# Designing an antibody Fv against an Oribacterium DUF5640 protein

This site on a DUF5640 domain-containing protein from an unclassified Oribacterium asks a binder to cover greasy and charged surfaces together. Its strands carry hydrophobic side chains such as L26, L28, F48 and F58. Its loops set acids such as E74 and E77 beside exposed phenylalanines, while another stretch presents the basic K52 and R54. All structures and effects here come from a prediction model, with no binding measured.

Target: MEDLEGLWSIDEITSYRFKKNGTGALVLPEHSYSFTYTLEEDILEMDFEKEKLRDSTFKVSVVDGVMNLQCLDEFFENEFVLEKSED

Starting Fv: VH: QVQLLESGGKLVKPGGSLRLSCAASGFDFYLFDMIWIRQAPGKGLEWISYINIGGTRKIYADSLMGRFTISRDNAKNSLYLQMNSLRTEDTAVYYCARRVPPTLSPVLKNVDYSHWGQGTLVTVSS VL: DIVMTQSPLSLPVTPGEPASISCRSSQSLVDSNGKNYLEWYLQKPGQSPQLLIYLASRRASGVPDRFSGSGSGTDFTLKISRVEAEDAGVYYCMQSLEFPWTFGGGTKVEIK

A model of the two together, with the target as the first chain:
Amino acid sequence: MEDLEGLWSIDEITSYRFKKNGTGALVLPEHSYSFTYTLEEDILEMDFEKEKLRDSTFKVSVVDGVMNLQCLDEFFENEFVLEKSED
Amino acid sequence: QVQLLESGGKLVKPGGSLRLSCAASGFDFYLFDMIWIRQAPGKGLEWISYINIGGTRKIYADSLMGRFTISRDNAKNSLYLQMNSLRTEDTAVYYCARRVPPTLSPVLKNVDYSHWGQGTLVTVSS
Amino acid sequence: DIVMTQSPLSLPVTPGEPASISCRSSQSLVDSNGKNYLEWYLQKPGQSPQLLIYLASRRASGVPDRFSGSGSGTDFTLKISRVEAEDAGVYYCMQSLEFPWTFGGGTKVEIK
């Protein structure tokens, strides 16, 4: 039951935008890459419009303006911490 | 296919300046960090510089003594290395290479972790 | 700076025989997620270096399975189970955990 809406930054150049309508974007300095997403409990699935980007599955949690994304691909066992930012 | 093509290497005198270019094709250049590596004749490999996707982080090997500047133009799919105050020990083949950024590795598919160009020779001699 | 030490410096190998190259780092290459930021490259004569192994043990695309990487922390090994003539060249390890990124001195593999 996570509220993902907003712009969430990993670092100064990489952010994820989520909209309530089930769409979002990976936001980079000069380009954005649209995706659709679903959230079932704490499992986030993102389907990128661009064919060269991989559809991705994360375990997500949001606490006090901090989002944690845990990649569920064993190959990329990375956790990302994102902070909510102003649009 | 993924291609990185360095150019601009030539013979220059000590104290001179030279700008190297690296032209990228066959991939989305703006999704990748970039580095320069050099190899002196008959010697090993030396990483010399890094630039992130946005150009907001630029890192240099201390051996450059502040004489080189890395830059990128994402609209032109190009990476640059401005080399000033050249010395004979800067003589090398210069390679550009793309790197998968750690923050994007989960979402980039079917890409090698790094990919190198063919190199361009810089000779610094009197 | 993390110093990368390779051994041996030169490795003559008979075709079809195994080969093993060692790389040791002066500091651990493990990041906070438990990943080892160690890469192996092959530079064939007259060519630019090409990636063989990343994250210590993962083969790059198109790399034959006779190449394998192993090790963790400060000690890493590249193995070639059955050397072929096309495997000749200089092998380099590189750490990409922290700047400056640094290479080993290289191991020249020669086919006898």

H: and L: mark the binder's heavy and light chains, and unprefixed residues belong to the target. Numbering runs sequentially along each chain. Each round applies a pair of mutations to the best design so far and is compared with it.

## Round 1: H:L104P and H:K109E

In CDR-H3, H:L104 rests against L26 and L28, while H:K109 lies along K52, L53 and R54 and hydrogen-bonds to the E51 backbone. Predicted affinity falls sharply. The variant has no reliable pose to inspect, but proline may distort the loop, and glutamate may not preserve the lysine's backbone bond.

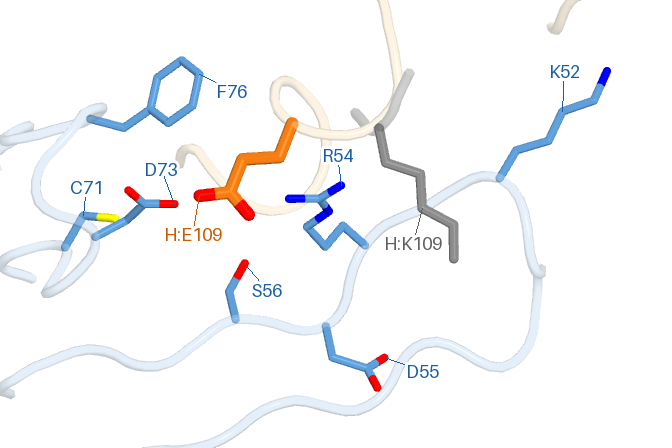
H:K109E near K52, R54 and D55, with the old side chain gray, the new one orange and target residues blue. Throughout, dashed lines are the polar contacts of just the one model drawn; some don't hold up in repeat predictions, and the text doesn't count them.

## Round 2: H:L104G and L:N33K

H:L104 covers L26 and L28, and L:N33 in CDR-L1 only grazes E77, N78 and E79. The pair is expected to hurt badly. Again the binder cannot be placed with confidence. Both variants that remove H:L104 behave this way, suggesting that its hydrophobic bulk anchors the loop.

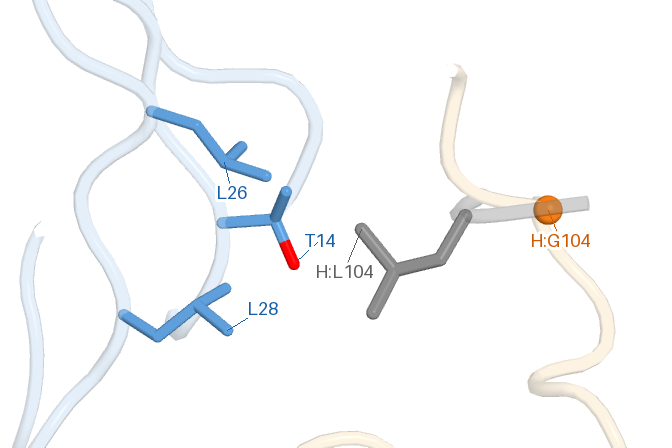
H:L104G laid onto the earlier design's pose, with T14, L26 and L28.

## Round 3: H:T103P and L:Y37R

H:T103 in CDR-H3 touches I10, whereas L:Y37 in CDR-L1 has no lasting target contact. Predicted affinity rises, and both mutations are carried forward. H:P103 meets I10 and T14, and L:R37 forms a salt bridge with E77. Proline may stiffen the loop while arginine answers an exposed acid, though their contributions cannot be separated.

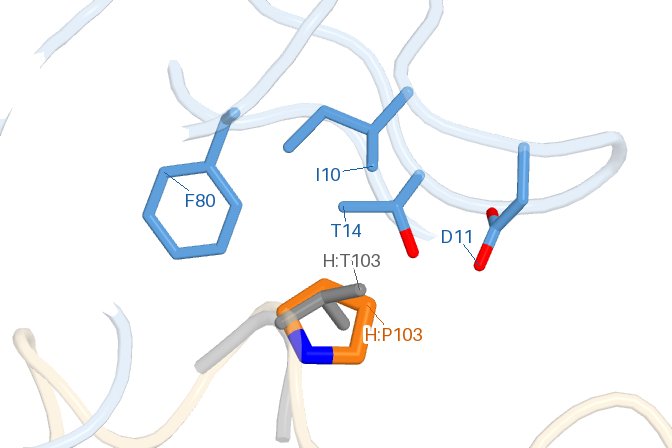
H:T103P with I10, D11, T14 and F80.

## Round 4: L:N33K and L:R58Y

L:N33 now hydrogen-bonds to E77, and L:R58 in CDR-L2 leans on F75. Predicted affinity holds about level, so neither mutation is kept. L:K33 contacts E79 and bonds to its backbone, while L:Y58 merely brushes E74. The gains and losses may cancel.

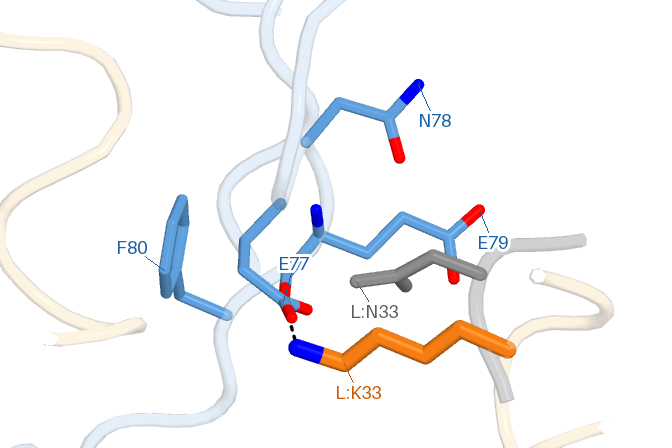
L:N33K with E77, N78, E79 and F80.

## Round 5: H:Y113R and H:S114T

Neither H:Y113 nor H:S114, at the base of CDR-H3, engages the target steadily. Predicted affinity rises greatly, and this becomes the best design so far. H:R113 lies against F76, possibly in a cation–π interaction, while H:T114 stays out of contact. H:S105 gains hydrogen bonds to the F76 and E77 backbone, and H:P102 reaches E77. The pair seems to seat CDR-H3 better against this target loop.

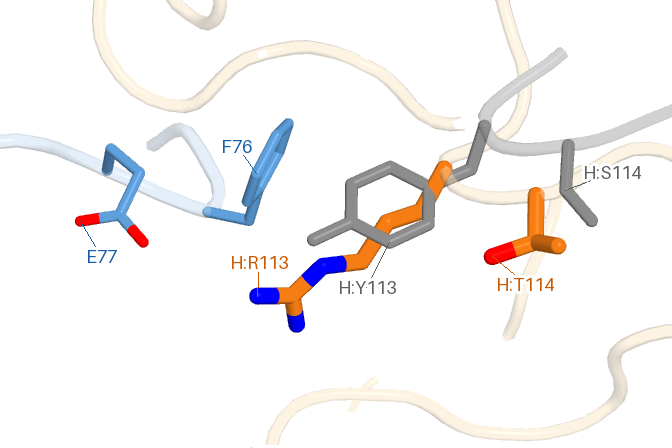
H:Y113R and H:S114T with F76 and E77.

## Round 6: H:G54D and H:V107R

H:G54 in CDR-H2 skims I13 and P29. H:V107 in CDR-H3 nestles against F48 and L53 and pairs its backbone with that of R54. Together the mutations are expected to hurt. H:D54 touches P29, and H:R107 keeps the pairing, reaches L26, F48 and F58, and bonds to S56. However, H:L104 loses L26 and H:T56 loses E12. Burying charge among hydrophobic residues probably costs more than the added contacts return.

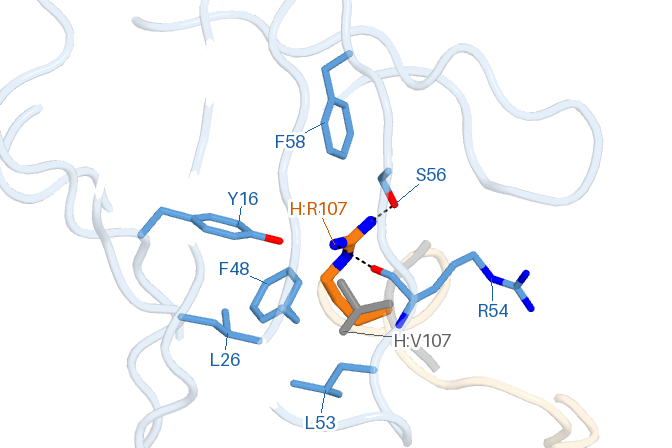
H:V107R with L26, F48, L53, R54, S56 and F58.

## Round 7: H:N52T and H:S105G

H:N52 in CDR-H2 touches I13, and H:S105 sits against F76 and E77, bonding to their backbone. Predicted affinity falls. H:T52 retains I13, but H:G105 has no steady contact and H:P106 leaves F75. The missing hydroxyl and a more flexible loop are plausible causes.

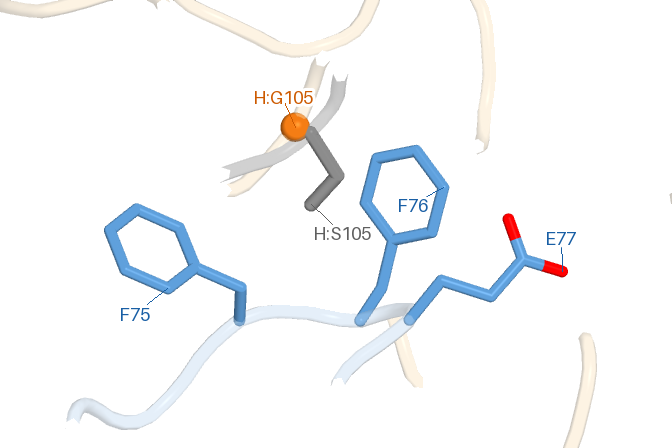
H:S105G with F75, F76 and E77.

## Round 8: H:Y30L and H:V100I

H:Y30 in CDR-H1 spans L28 through H31 and bonds to the E30 backbone, while H:V100 in CDR-H3 touches F76. A steep fall in predicted affinity follows. H:L30 only grazes Y33, H:I100 loses steady contact, and H:S105 gives up its bonds to the target backbone. Leucine lacks tyrosine's broad ring and hydroxyl, and the larger isoleucine may displace CDR-H3.

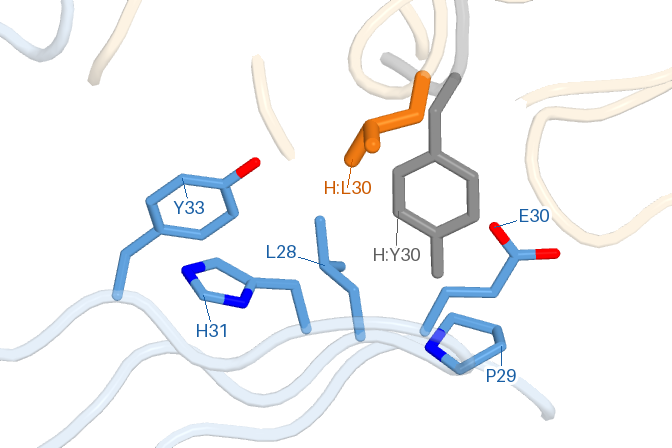
H:Y30L with L28, P29, E30, H31 and Y33.

## Round 9: H:T56V and L:Y54Q

H:T56 in CDR-H2 hydrogen-bonds to E12, and the framework residue L:Y54 lies against F76. These mutations are expected to hurt. H:V56 touches E12 and I13 but has no hydroxyl to offer the acid, and L:Q54 no longer holds F76. Either loss could account for the result.

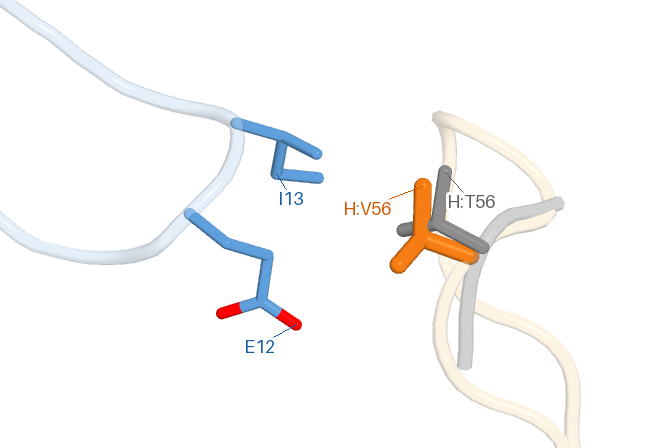
H:T56V with E12 and I13.

## Round 10: H:Y30R and H:P106D

H:Y30 covers L28 through H31. H:P106 in CDR-H3 fits among F58, C71, F75 and F80, with its backbone bonded to R54. Predicted affinity falls. H:R30 retains only H31. H:D106 keeps the R54 bond but shifts to F76, E77 and N78, making new hydrogen bonds close to the like charge of E77. These probably fail to repay the lost hydrophobic packing.

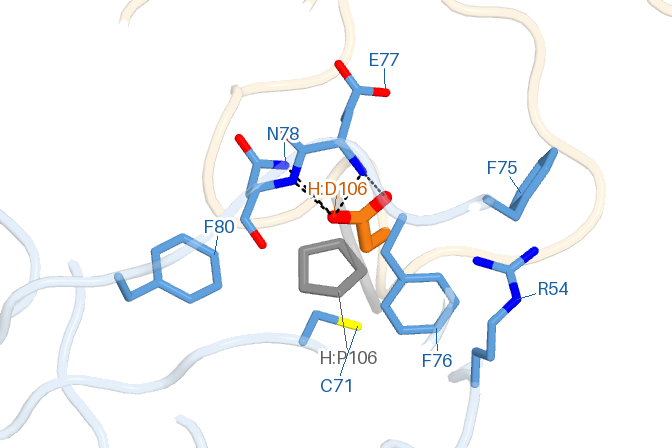
H:P106D with R54, C71, F75, F76, E77, N78 and F80.

## Round 11: H:S105A and L:R37G

H:S105 bonds to the F76 and E77 backbone, and L:R37 pairs with the charge of E77. The combination is expected to hurt. H:A105 touches only F76, and L:G37 has no steady contact. Both residues thus release E77, which likely loosens the hold on its loop.

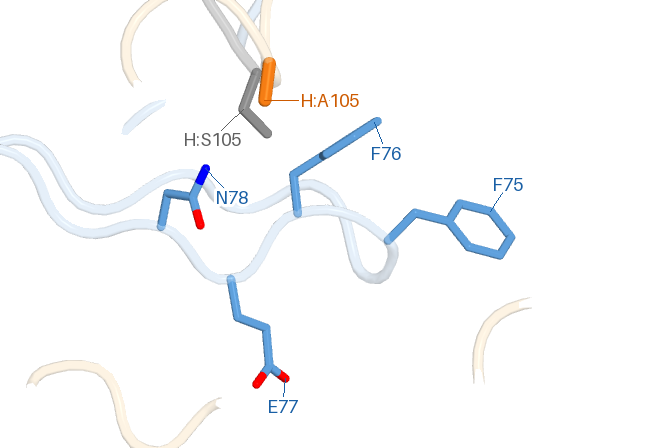
H:S105A with F75, F76, E77 and N78.

## Round 12: H:G54V and L:N33T

H:G54 makes only glancing contact with I13 and P29, as does L:N33 with E79. Predicted affinity falls. H:V54 settles against I13 and P29, L:T33 has no steady partner, and H:S105 loses its bonds to the target backbone. Filling the space beside the glycine may shift the binder, but the local contacts give no clear explanation.

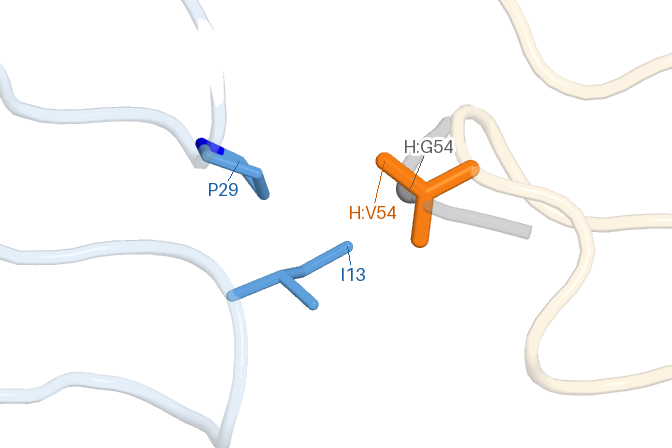
H:G54V with I13 and P29.

## Round 13: H:G54S and H:P102I

H:G54 lies just at the edge of I13 and P29, while H:P102 in CDR-H3 rests on E77. Here predicted affinity falls. H:S54 contacts I13 and P29, H:I102 only brushes F80, and the H:S105 bonds again disappear. Glycine and proline each have unusual backbone preferences, so replacing them may reshape the loops.

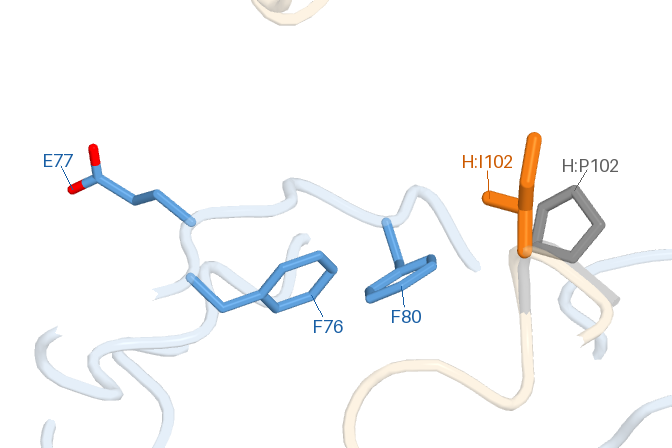
H:P102I with F76, E77 and F80.

## Round 14: H:P106L and H:R113Q

H:P106 occupies the F58, C71, F75 and F80 cluster and bonds to R54, while H:R113 flanks F76. This pair is expected to hurt greatly. H:L106 keeps much of the cluster but loses F75 and the R54 bond. H:Q113 and H:S105 both let go of F76. Hydrophobicity alone may not replace proline's shape, and the missing arginine could add to the damage.

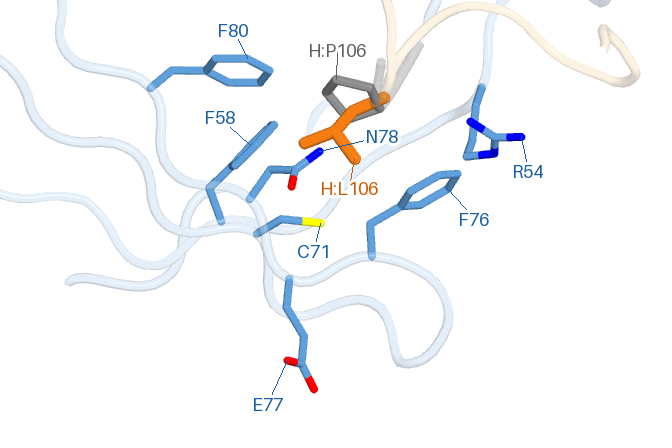
H:P106L with R54, F58, C71, F76, N78 and F80.

## Round 15: H:S105L and H:R113Y

H:S105 holds the F76 and E77 backbone, and H:R113 touches F76. With the serine replaced and the original tyrosine restored, predicted affinity falls. H:L105 touches F76 without hydrogen bonding, and H:Y113 makes no lasting contact. H:L104 also loses L26 and H:P106 loses F58, suggesting that the loop sits less snugly.

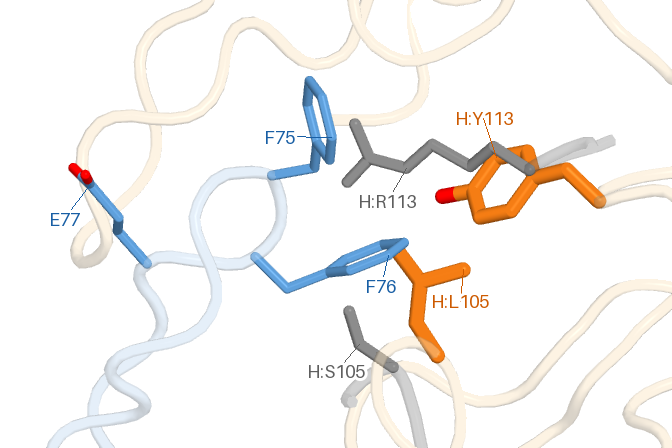
H:S105L and H:R113Y with F75, F76 and E77.

## Round 16: H:I53V and H:S105F

H:I53 in CDR-H2 bridges I13 and L28, and H:S105 bonds to the F76 and E77 backbone. The fall in predicted affinity is large. The shorter H:V53 reaches only I13. H:F105 touches F76 and bonds through its backbone to R54, but H:P106 loses F58 and F75, and H:R113 loses F76. The bulky ring probably pushes CDR-H3 out of position.

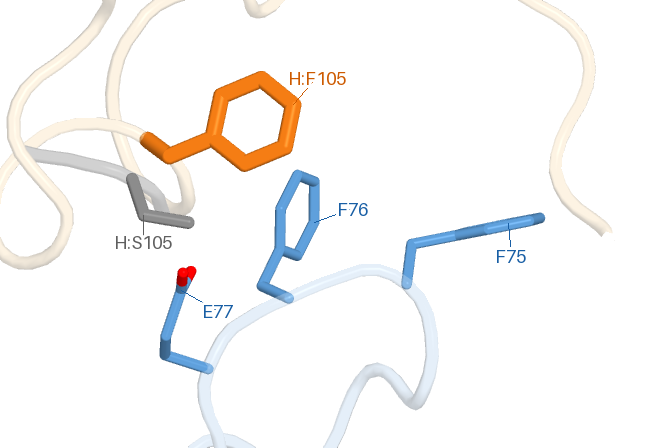
H:S105F with F75, F76 and E77.

## The resulting design

The best design overall comes from round 5 and carries H:T103P, H:Y113R, H:S114T and L:Y37R. Its interface is modelled with confidence, and its predicted affinity is far above that of the start.

Final Fv: VH: QVQLLESGGKLVKPGGSLRLSCAASGFDFYLFDMIWIRQAPGKGLEWISYINIGGTRKIYADSLMGRFTISRDNAKNSLYLQMNSLRTEDTAVYYCARRVPPPLSPVLKNVDRTHWGQGTLVTVSS VL: DIVMTQSPLSLPVTPGEPASISCRSSQSLVDSNGKNRLEWYLQKPGQSPQLLIYLASRRASGVPDRFSGSGSGTDFTLKISRVEAEDAGVYYCMQSLEFPWTFGGGTKVEIK

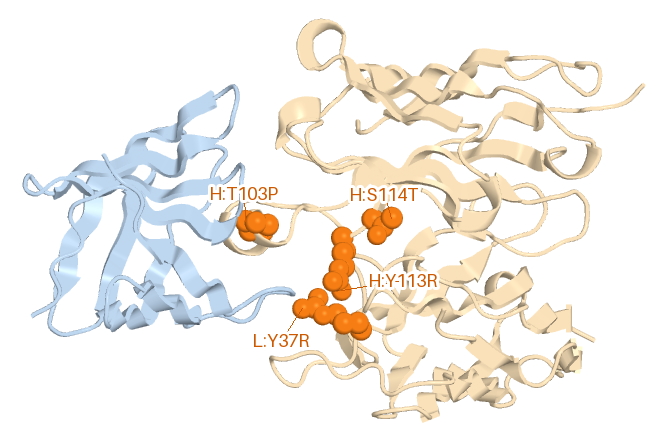
The whole final complex, with the target pale blue, the binder pale orange and side chains that differ from the start as orange spheres.

## What the predictions favor for this target

Because mutations come in pairs, each positional preference is an inference. The predictions favor a compact, largely nonpolar CDR-H3 tip: H:P103 against I10 and T14, H:L104 over L26 and L28, H:P106 in the phenylalanine-rich cluster, and H:V107 against F48 and L53. The loop's backbone bonds to R54, with H:K109 alongside.

The loop from E74 to E77 appears to want a mixed partner. H:V100, H:R113, L:Y54 and L:L55 surround F76, while L:R37 and L:R58 supply positive charge for E77 and E74. H:S105 offers a small hydroxyl to this loop's backbone, and every variant replacing it has lower predicted affinity.

Elsewhere, the predictions favor aromatic H:Y30 across L28 through H31, hydrophobic H:I53 between I13 and L28, a hydroxyl at H:T56 for E12, and glycine at H:G54. They disfavor removing H:L104, placing charge at H:P106 or H:V107, and adding bulk at H:S105. Extra local contacts offer little predicted benefit when they come at the expense of this arrangement.